Q: The target is the endodeoxyribonuclease RusA from Bifidobacterium: MSAADHTIPGAPVVVFSVPGTPIPKARPRVYGGRGITPKRTRDAEKRIRDQFQARYPEFTPFDEPIQLAVTFWMPDRKTRDIDNLAKLVQDALNTIAYTDDRWIHELHAHLIQPDHKVIGTRGWRKRRAGDPLTWRHTLYEPHTSIRIQPTTINHK

The starting design is a 69-residue minibinder: MYSFERIFPTMRAARRFLRRFHKRFSGNISIHITRDPDGNIIVRVEFDIDEETYEALKEFLAEEEEEEQ

Structure prediction before any mutation:
């Protein structure tokens, strides 16, 4: 009997967070006719896998239609491609949280940038480099929040 | 909060649209991607915009529709 009897998957929802600035999926570089995934992409995918496996060490991957919800808590207000941010997460968790990424029938992706204004010594002012990151005035550190559950789309 | 929905025959087309969208618009953005029974990709976008950005968005969406004709 596994040491995780009280934690055996039967819970309807996977929920975890990955510390660090969200990283988008980069295109593989080709050397000598072979595709090579950049180290930055490989390291970011490993961080996601490590956090998932630490939280769910003996998880049976979903083998059914799922919803993947991801929230990207960004370190600045620079433009980012949410689709590429989500792609990295999808690839990192493929075969780990779900048996095939074809099971992702719903994707919900949220990009959160820090508040445009902060409270300074003389009242509200525009955010500058180095200011604490807040969203709706609540402090945060850059990270990715991930939720996976069976799809909520109702098929009658 | 403003939202719009677009339908694409393939995920490649949907991702191409999103790349063009992200070149022009930033902010707190939510994207929802699902499929209809025919296999088309439904992309819904929600984000906070001010009036100036709203006008630019309308122009962008009109431009995208013209290129599809």
């Amino acid at each position: 009997m596994s040491a995780a009897d009280h934690t055996i998957p039967g819970a309807p929802v996977v929920v975890f967070s990955v510390p660090g600035t969200p990283i988008p999926k980069a295109r593989p570089r080709v050397y000598g006719g072979r595709g090579i995934t950049p180290k930055r992409t490989r390291d970011a995918e490993k961080r996601i896998r490590d956090q998932f496996q630490a939280r769910y060490p003996e998880f049976t991957p979903f083998d059914e239609p799922i919803q993947l919800a991801v929230t990207f808590w960004m370190p600045d207000r620079k433009t980012r491609d949410i689709d590429n941010l989500a792609k990295l997460v999808q690839d990192a968790l493929n075969t780990i949280a779900y048996t095939d990424d074809r099971w992702i029938h719903e994707l919900h992706a949220h990009l959160i940038q820090p508040d445009h204004k902060v409270i300074g010594t003389r009242g509200w002012r525009k955010r500058r480099a180095g200011d604490p990151l807040t969203w709706r005035h609540t402090l945060y550190e850059p990270h990715t929040s991930i939720r996976i559950q069976p799809t909520t789309i109702n098929h009658k | 909060m403003y939202s719009f929905e677009r339908i694409f025959p393939t995920m490649r087309a949907a991702r191409r649209f999103l790349r063009r969208f992200h070149k022009r618009f930033s902010g707190n953005i939510s994207i929802h991607i699902t499929r209809d029974p025919d296999g088309n990709i439904i992309v819904r976008v929600e984000f906070d915009i001010d009036e100036e950005t709203y006008e630019a968005l309308k122009e962008f969406l009109a431009e995208e529709e013209e290129e599809e004709q």

A: All structures here are models, so every effect on binding is a prediction rather than a measurement.

Q: True or false: with I29->K, the binder is predicted to bind less well than the starting design, its parent.

A: True, it binds less well in the model. On the binder's second strand, I29 rests against target I82. Lysine keeps the backbone hydrogen bond to target L111 but loses I82, and its charge probably suits this hydrophobic spot poorly. The parent stays.

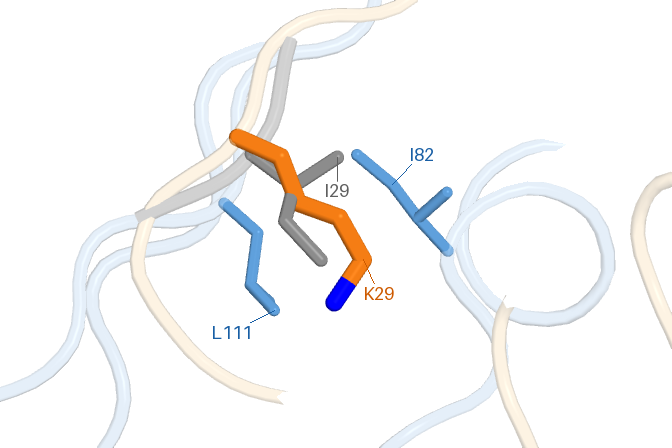
I29->K beside target I82 and L111, with the old side chain gray, the new one orange and target residues blue. Here and below, any dashes link polar atoms that lie close in one sampled model; a bond that most other predictions lack is treated as absent in the text.

Q: Does N28->R/I31->Y compromise predicted binding relative to the parent?

A: Yes, severely, so both are dropped. In the parent, loop residue N28 hydrogen-bonds to the backbone of target Q113, while strand residue I31 meets target I82 and pairs with A109. The variant has no reliable bound arrangement, so neither larger side chain can be singled out.

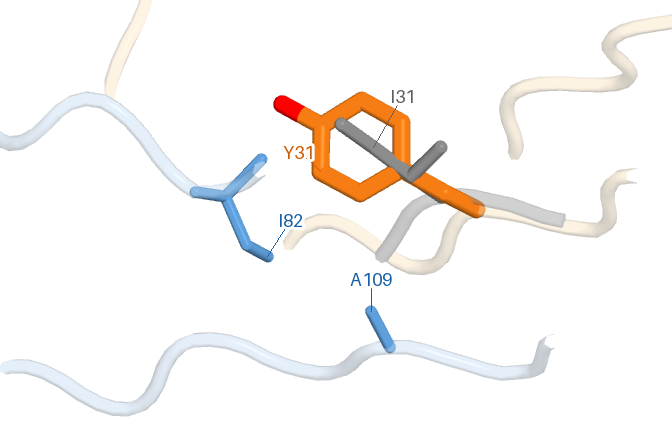
I31->Y with target I82 and A109.

Q: Would you expect H22->D/I29->Y to loosen the binder's hold?

A: Yes, the predicted hold loosens greatly, and the parent stays. H22, on the binder's first helix, lies against target D81 and I82. Aspartate keeps a hydrogen bond to the I82 backbone but puts a negative charge beside D81, which may repel it. Tyrosine adds side-chain contact with target L111, while binder S30 loses its hydrogen bond to target H110. Either change could be responsible.

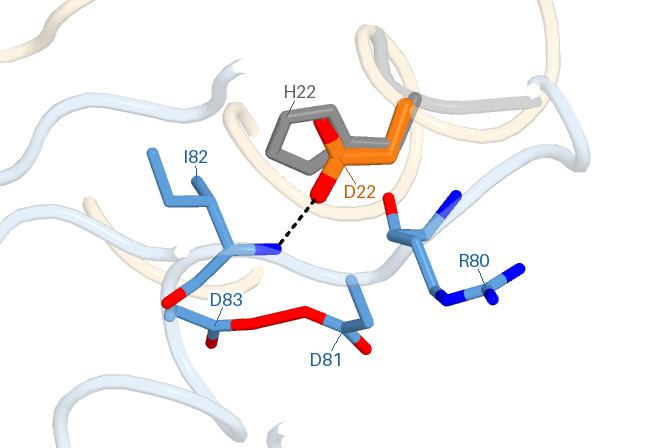
H22->D with target R80, D81, I82 and D83.

Q: How does S30->D/I33->T alter the way the binder recognises the target?

A: Predicted recognition worsens, and neither change is kept. Aspartate moves the hydrogen bond at strand position 30 from target H110 to H108. Threonine preserves backbone pairing with target L107 but loses isoleucine's hydrophobic contact with it. New contacts between binder H32 and target E106 apparently do not compensate.

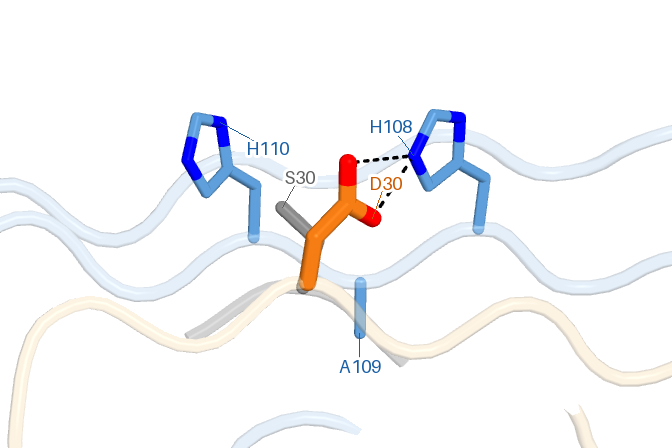
S30->D with target H108, A109 and H110.

Q: True or false: R15->H/T34->N leaves the binder with weaker predicted binding than the parent.

A: False; it is predicted to bind about as well, and the parent stays. On the first helix, R15 forms a salt bridge with target D83 but also lies near the positive K87. Histidine gives up both, perhaps an even trade, and binder L18 comes against D83. On the strand, asparagine touches target E106 as threonine does.

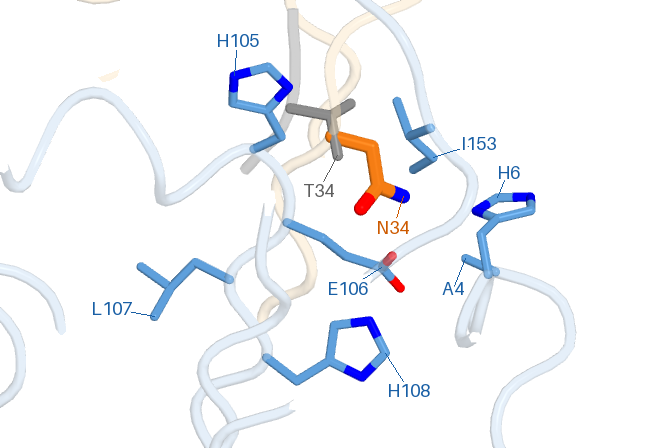
T34->N with target residues including H105, E106, L107 and H108.

Q: Does H22->L/S30->T compromise binding?

A: Yes, predicted binding falls sharply, and both are discarded. Leucine cannot make histidine's hydrogen bond to the target I82 backbone, and threonine adds a methyl group where serine meets target H110. With no dependable model of this complex, the cause remains open.

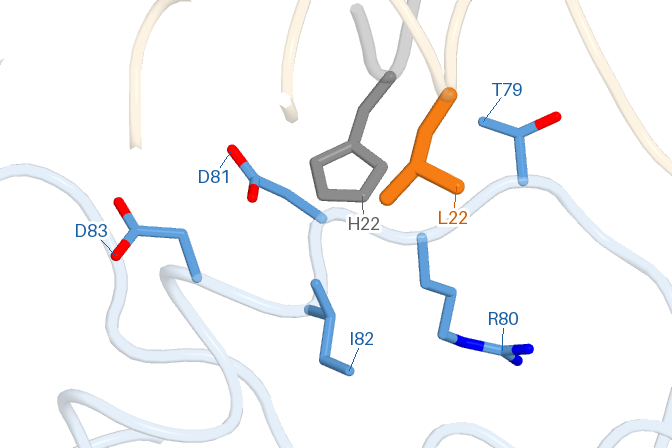
H22->L with target T79 through D83.

Q: Would you expect I31->F to loosen the hold?

A: Yes, it loosens greatly in the prediction, so I31 stays. Phenylalanine still meets target I82, keeps the backbone bond to A109 and adds side-chain contact there, but binder I29 loses its contact with I82. The ring is probably too bulky for the space these residues share.

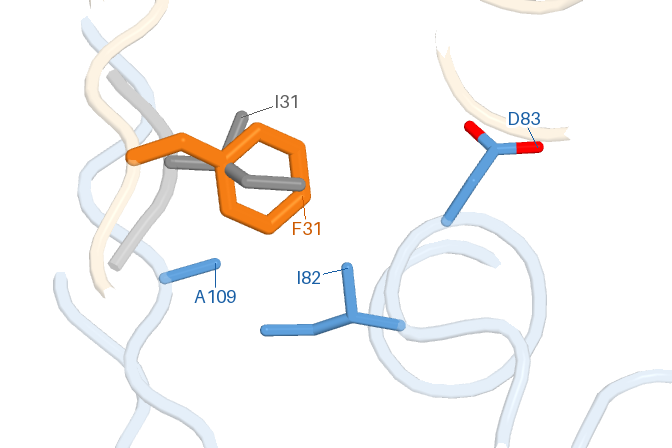
I31->F with target I82, D83 and A109.

Q: How does R15->E/G27->F alter recognition?

A: It becomes much worse in the model, and the parent stands. Glutamate loses the salt bridge to target D83, which would tend to repel it, and makes no lasting contact. In the binder's loop, G27 has a backbone hydrogen bond to target Q113, whereas phenylalanine only grazes L111 and Q113. Both losses may contribute.

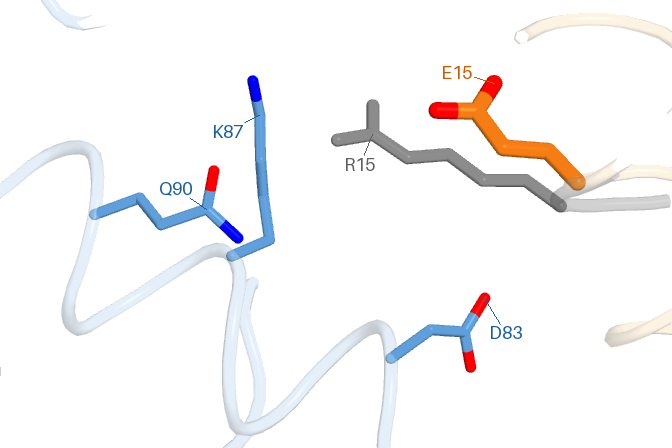
R15->E with target D83, K87 and Q90.

Q: True or false: with F25->L/N28->K, the binder is expected to bind less well.

A: True, far less well by prediction, so neither is kept. Loop residue F25 only brushes target T79, though it might support the binder's own shape, and lysine replaces the asparagine that bonds to the target Q113 backbone. The variant finds no convincing placement, so its contacts cannot explain the result.

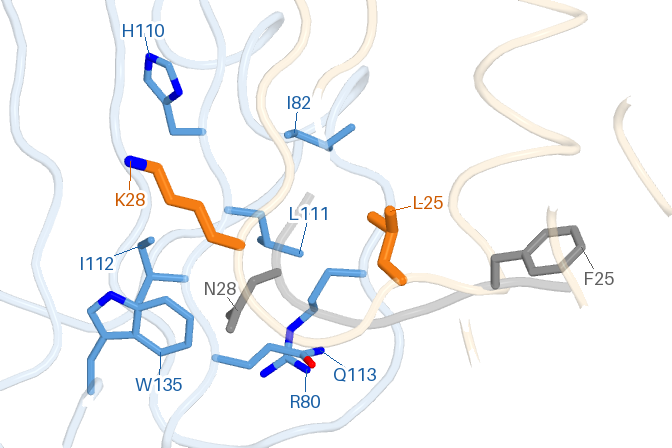
F25->L/N28->K with target residues including I82, L111, Q113 and W135.

Q: Does N28->R/S30->L compromise binding?

A: Yes, heavily in the prediction, and the parent stays. Leucine cannot supply serine's hydrogen bond to target H110, and again no reliable complex emerges. Each variant so far with a long, positive residue in place of binder N28 shares that fate, although each carries a second change.

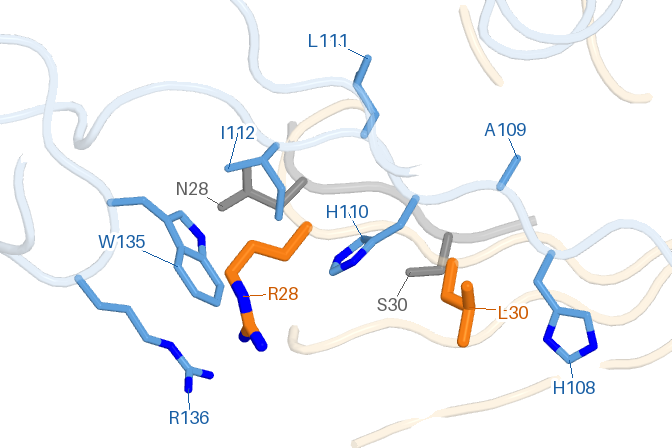
N28->R/S30->L with target residues including H108, H110, L111 and W135.

Q: Would you expect S26->N to loosen the hold?

A: No, it tightens the predicted hold, and this design becomes the parent. Serine in the binder's loop simply rests against target T79. Asparagine keeps that contact and adds hydrogen bonds to the target's R77 backbone and Q113. Its longer reach and its amide, both donor and acceptor, likely let it bridge these target loops.

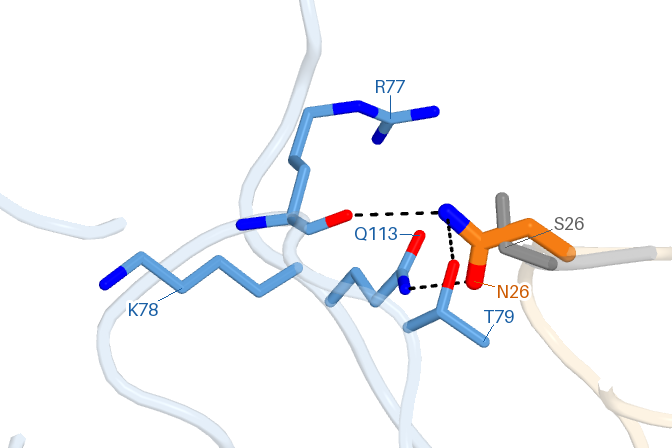
S26->N with target R77, K78, T79 and Q113.

Q: How does G27->A/I29->K alter recognition?

A: Predicted recognition worsens greatly, and the pair is dropped. Alanine skims target L111 and Q113, as glycine does in this parent. Lysine retains contact with target I82 this time, while binder R15 loses its close fit against target D83. These small shifts explain little, but lysine is the likelier cause, since I29->K is also unfavorable alone.

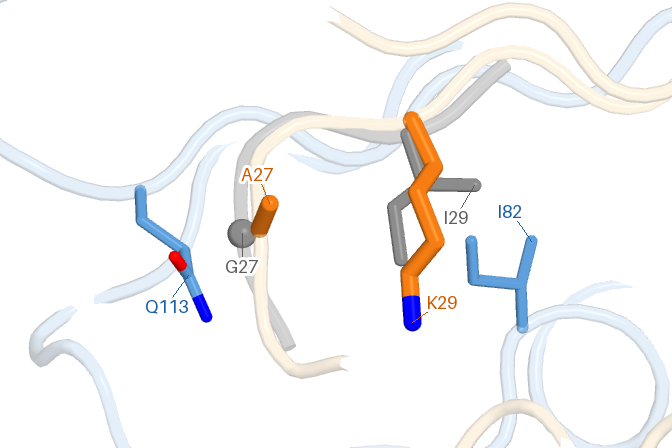
G27->A/I29->K with target I82 and Q113.

Q: True or false: with E5->T/F47->I, predicted binding falls below the parent's.

A: False; the model has it binding better, and both changes enter the parent. These positions, on the binder's first and third strands, make no lasting target contact before or after. Binder H32, however, now touches and hydrogen-bonds to target E106. Threonine and isoleucine both favor strands and may settle the binder's sheet, but the contacts do not establish this.

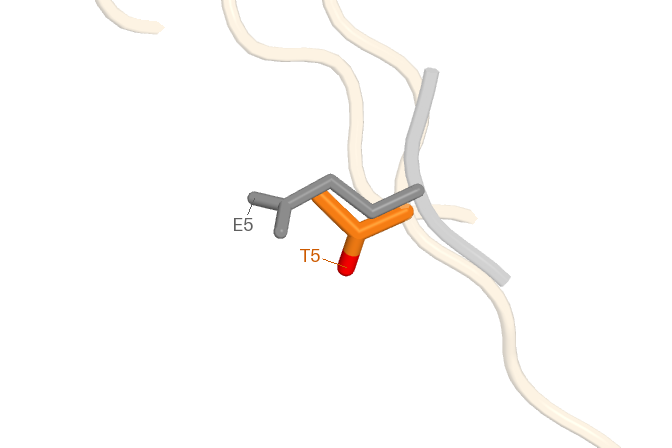
E5->T, with no target residue close enough to be drawn.

Q: Does H32->A compromise binding?

A: No, it roughly matches the parent in predicted binding, and H32 is retained. On the second strand, histidine hydrogen-bonds to target E106 and H108, while alanine only grazes L107 and H108. Those polar contacts seem dispensable, perhaps because water replaces them easily. That also makes E106 a doubtful explanation for the previous step.

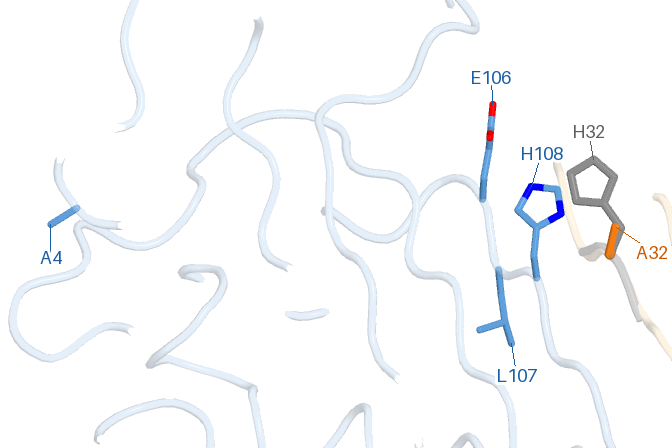
H32->A with target A4, E106, L107 and H108.

Q: Would you expect I33->N to loosen the hold?

A: Yes, the modelled hold is far looser, so I33 stays. Asparagine keeps the backbone bond to target L107 but loses the side-chain contact, as threonine does. Binder H22 also leaves target D81 and I82 for T79. A hydrophobic anchor here probably helps seat the whole binder.

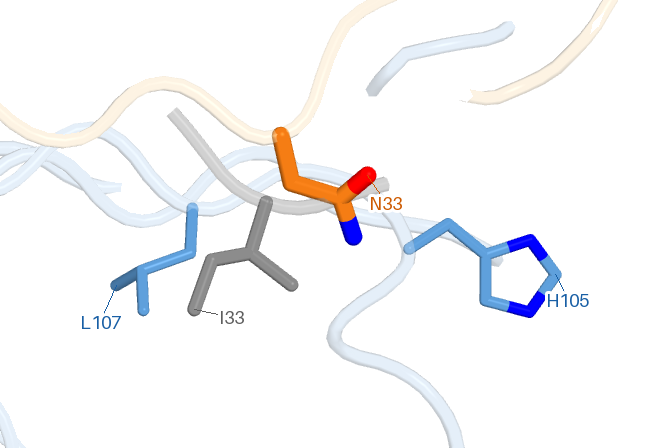
I33->N with target H105 and L107.

Q: How does R15->M alter recognition?

A: Predicted recognition is about unchanged, and the parent keeps R15. Methionine still lies against target D83 but gives up the salt bridge and a hydrogen bond to target N84. Together with the histidine variant, this suggests that position 15 does not need a positive charge.

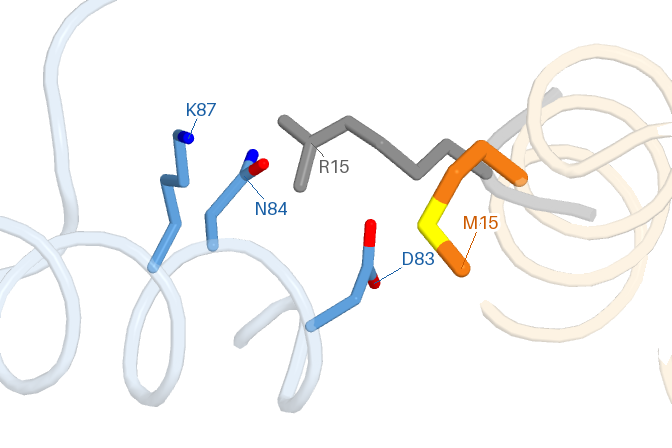
R15->M with target D83, N84 and K87.

Q: True or false: with H22->A/G27->A, the binder is predicted to bind less well.

A: False; its predicted binding improves, and both changes are carried forward. A22 keeps contact with target D81 but gives up I82 and the hydrogen bond to its backbone. A27 still only skims target L111 and Q113, while binder N26 gains a hydrogen bond to target T79. A smaller residue on the helix or a stiffer loop might position N26 better, but the two effects cannot be separated.

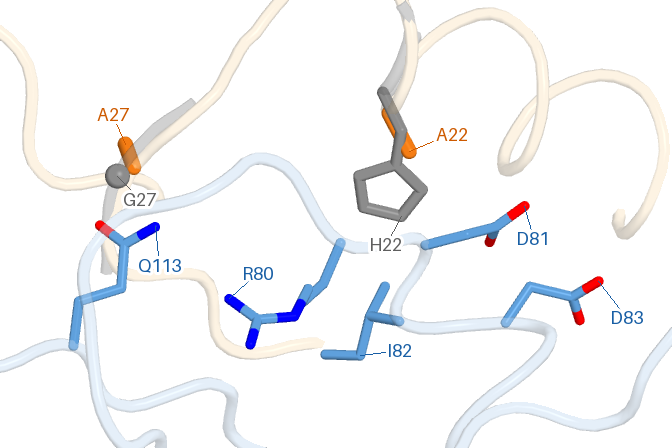
H22->A/G27->A with target R80, D81, I82, D83 and Q113.

Q: Does R15->Y/I31->R compromise binding?

A: Yes, predicted binding drops steeply, and the parent stays. Tyrosine abandons target D83, N84 and K87 and just brushes L107. R31 takes over the salt bridge to D83 and still pairs with target A109, but loses the hydrophobic contacts with I82 and A109. Binder A22 and H32 also lose target D81 and E106, respectively. Position 31 is the likelier cause, given its sensitivity to phenylalanine, though neither change appears alone.

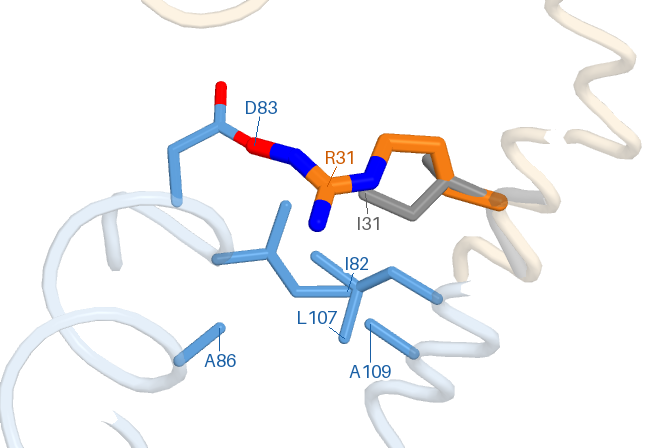
I31->R with target I82, D83, A86, L107 and A109.

Q: Which design is best overall?

A: The one carrying E5->T/H22->A/S26->N/G27->A/F47->I. It is predicted to bind far better than the start, with a confidently modelled interface.

Its sequence is: MYSFTRIFPTMRAARRFLRRFAKRFNANISIHITRDPDGNIIVRVEIDIDEETYEALKEFLAEEEEEEQ

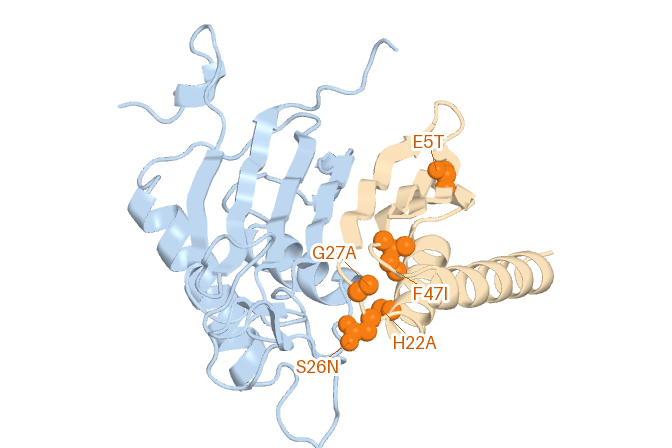
The final complex, with the target pale blue, the binder pale orange and side chains that differ from the start as orange spheres.

Q: What does this target want from a binder?

A: The predictions favor a strand whose backbone, at binder positions 29, 31 and 33, pairs with target L111, A109 and L107. Isoleucine suits each, with I31 against target I82 and A109, and I33 against target L107. Avoid lysine at 29, a bulky ring at 31 and a polar side chain at 33, even when the backbone bonds survive.

In the binder's loop, they favor asparagine at 26, reaching target R77, T79 and Q113. Keeping N28 for the Q113 backbone and S30 for target H110 also looks prudent, though their replacements all come with other changes. Alanines at 22 and 27 are favored as a pair, as are T5 and I47 away from the interface.

Binder positions 15 and 32 are more forgiving, accepting methionine and alanine despite the lost polar contacts. Acidic residues at 15 or 22, facing target D83 and D81, appear only in pairs with much weaker predicted binding and are probably best avoided.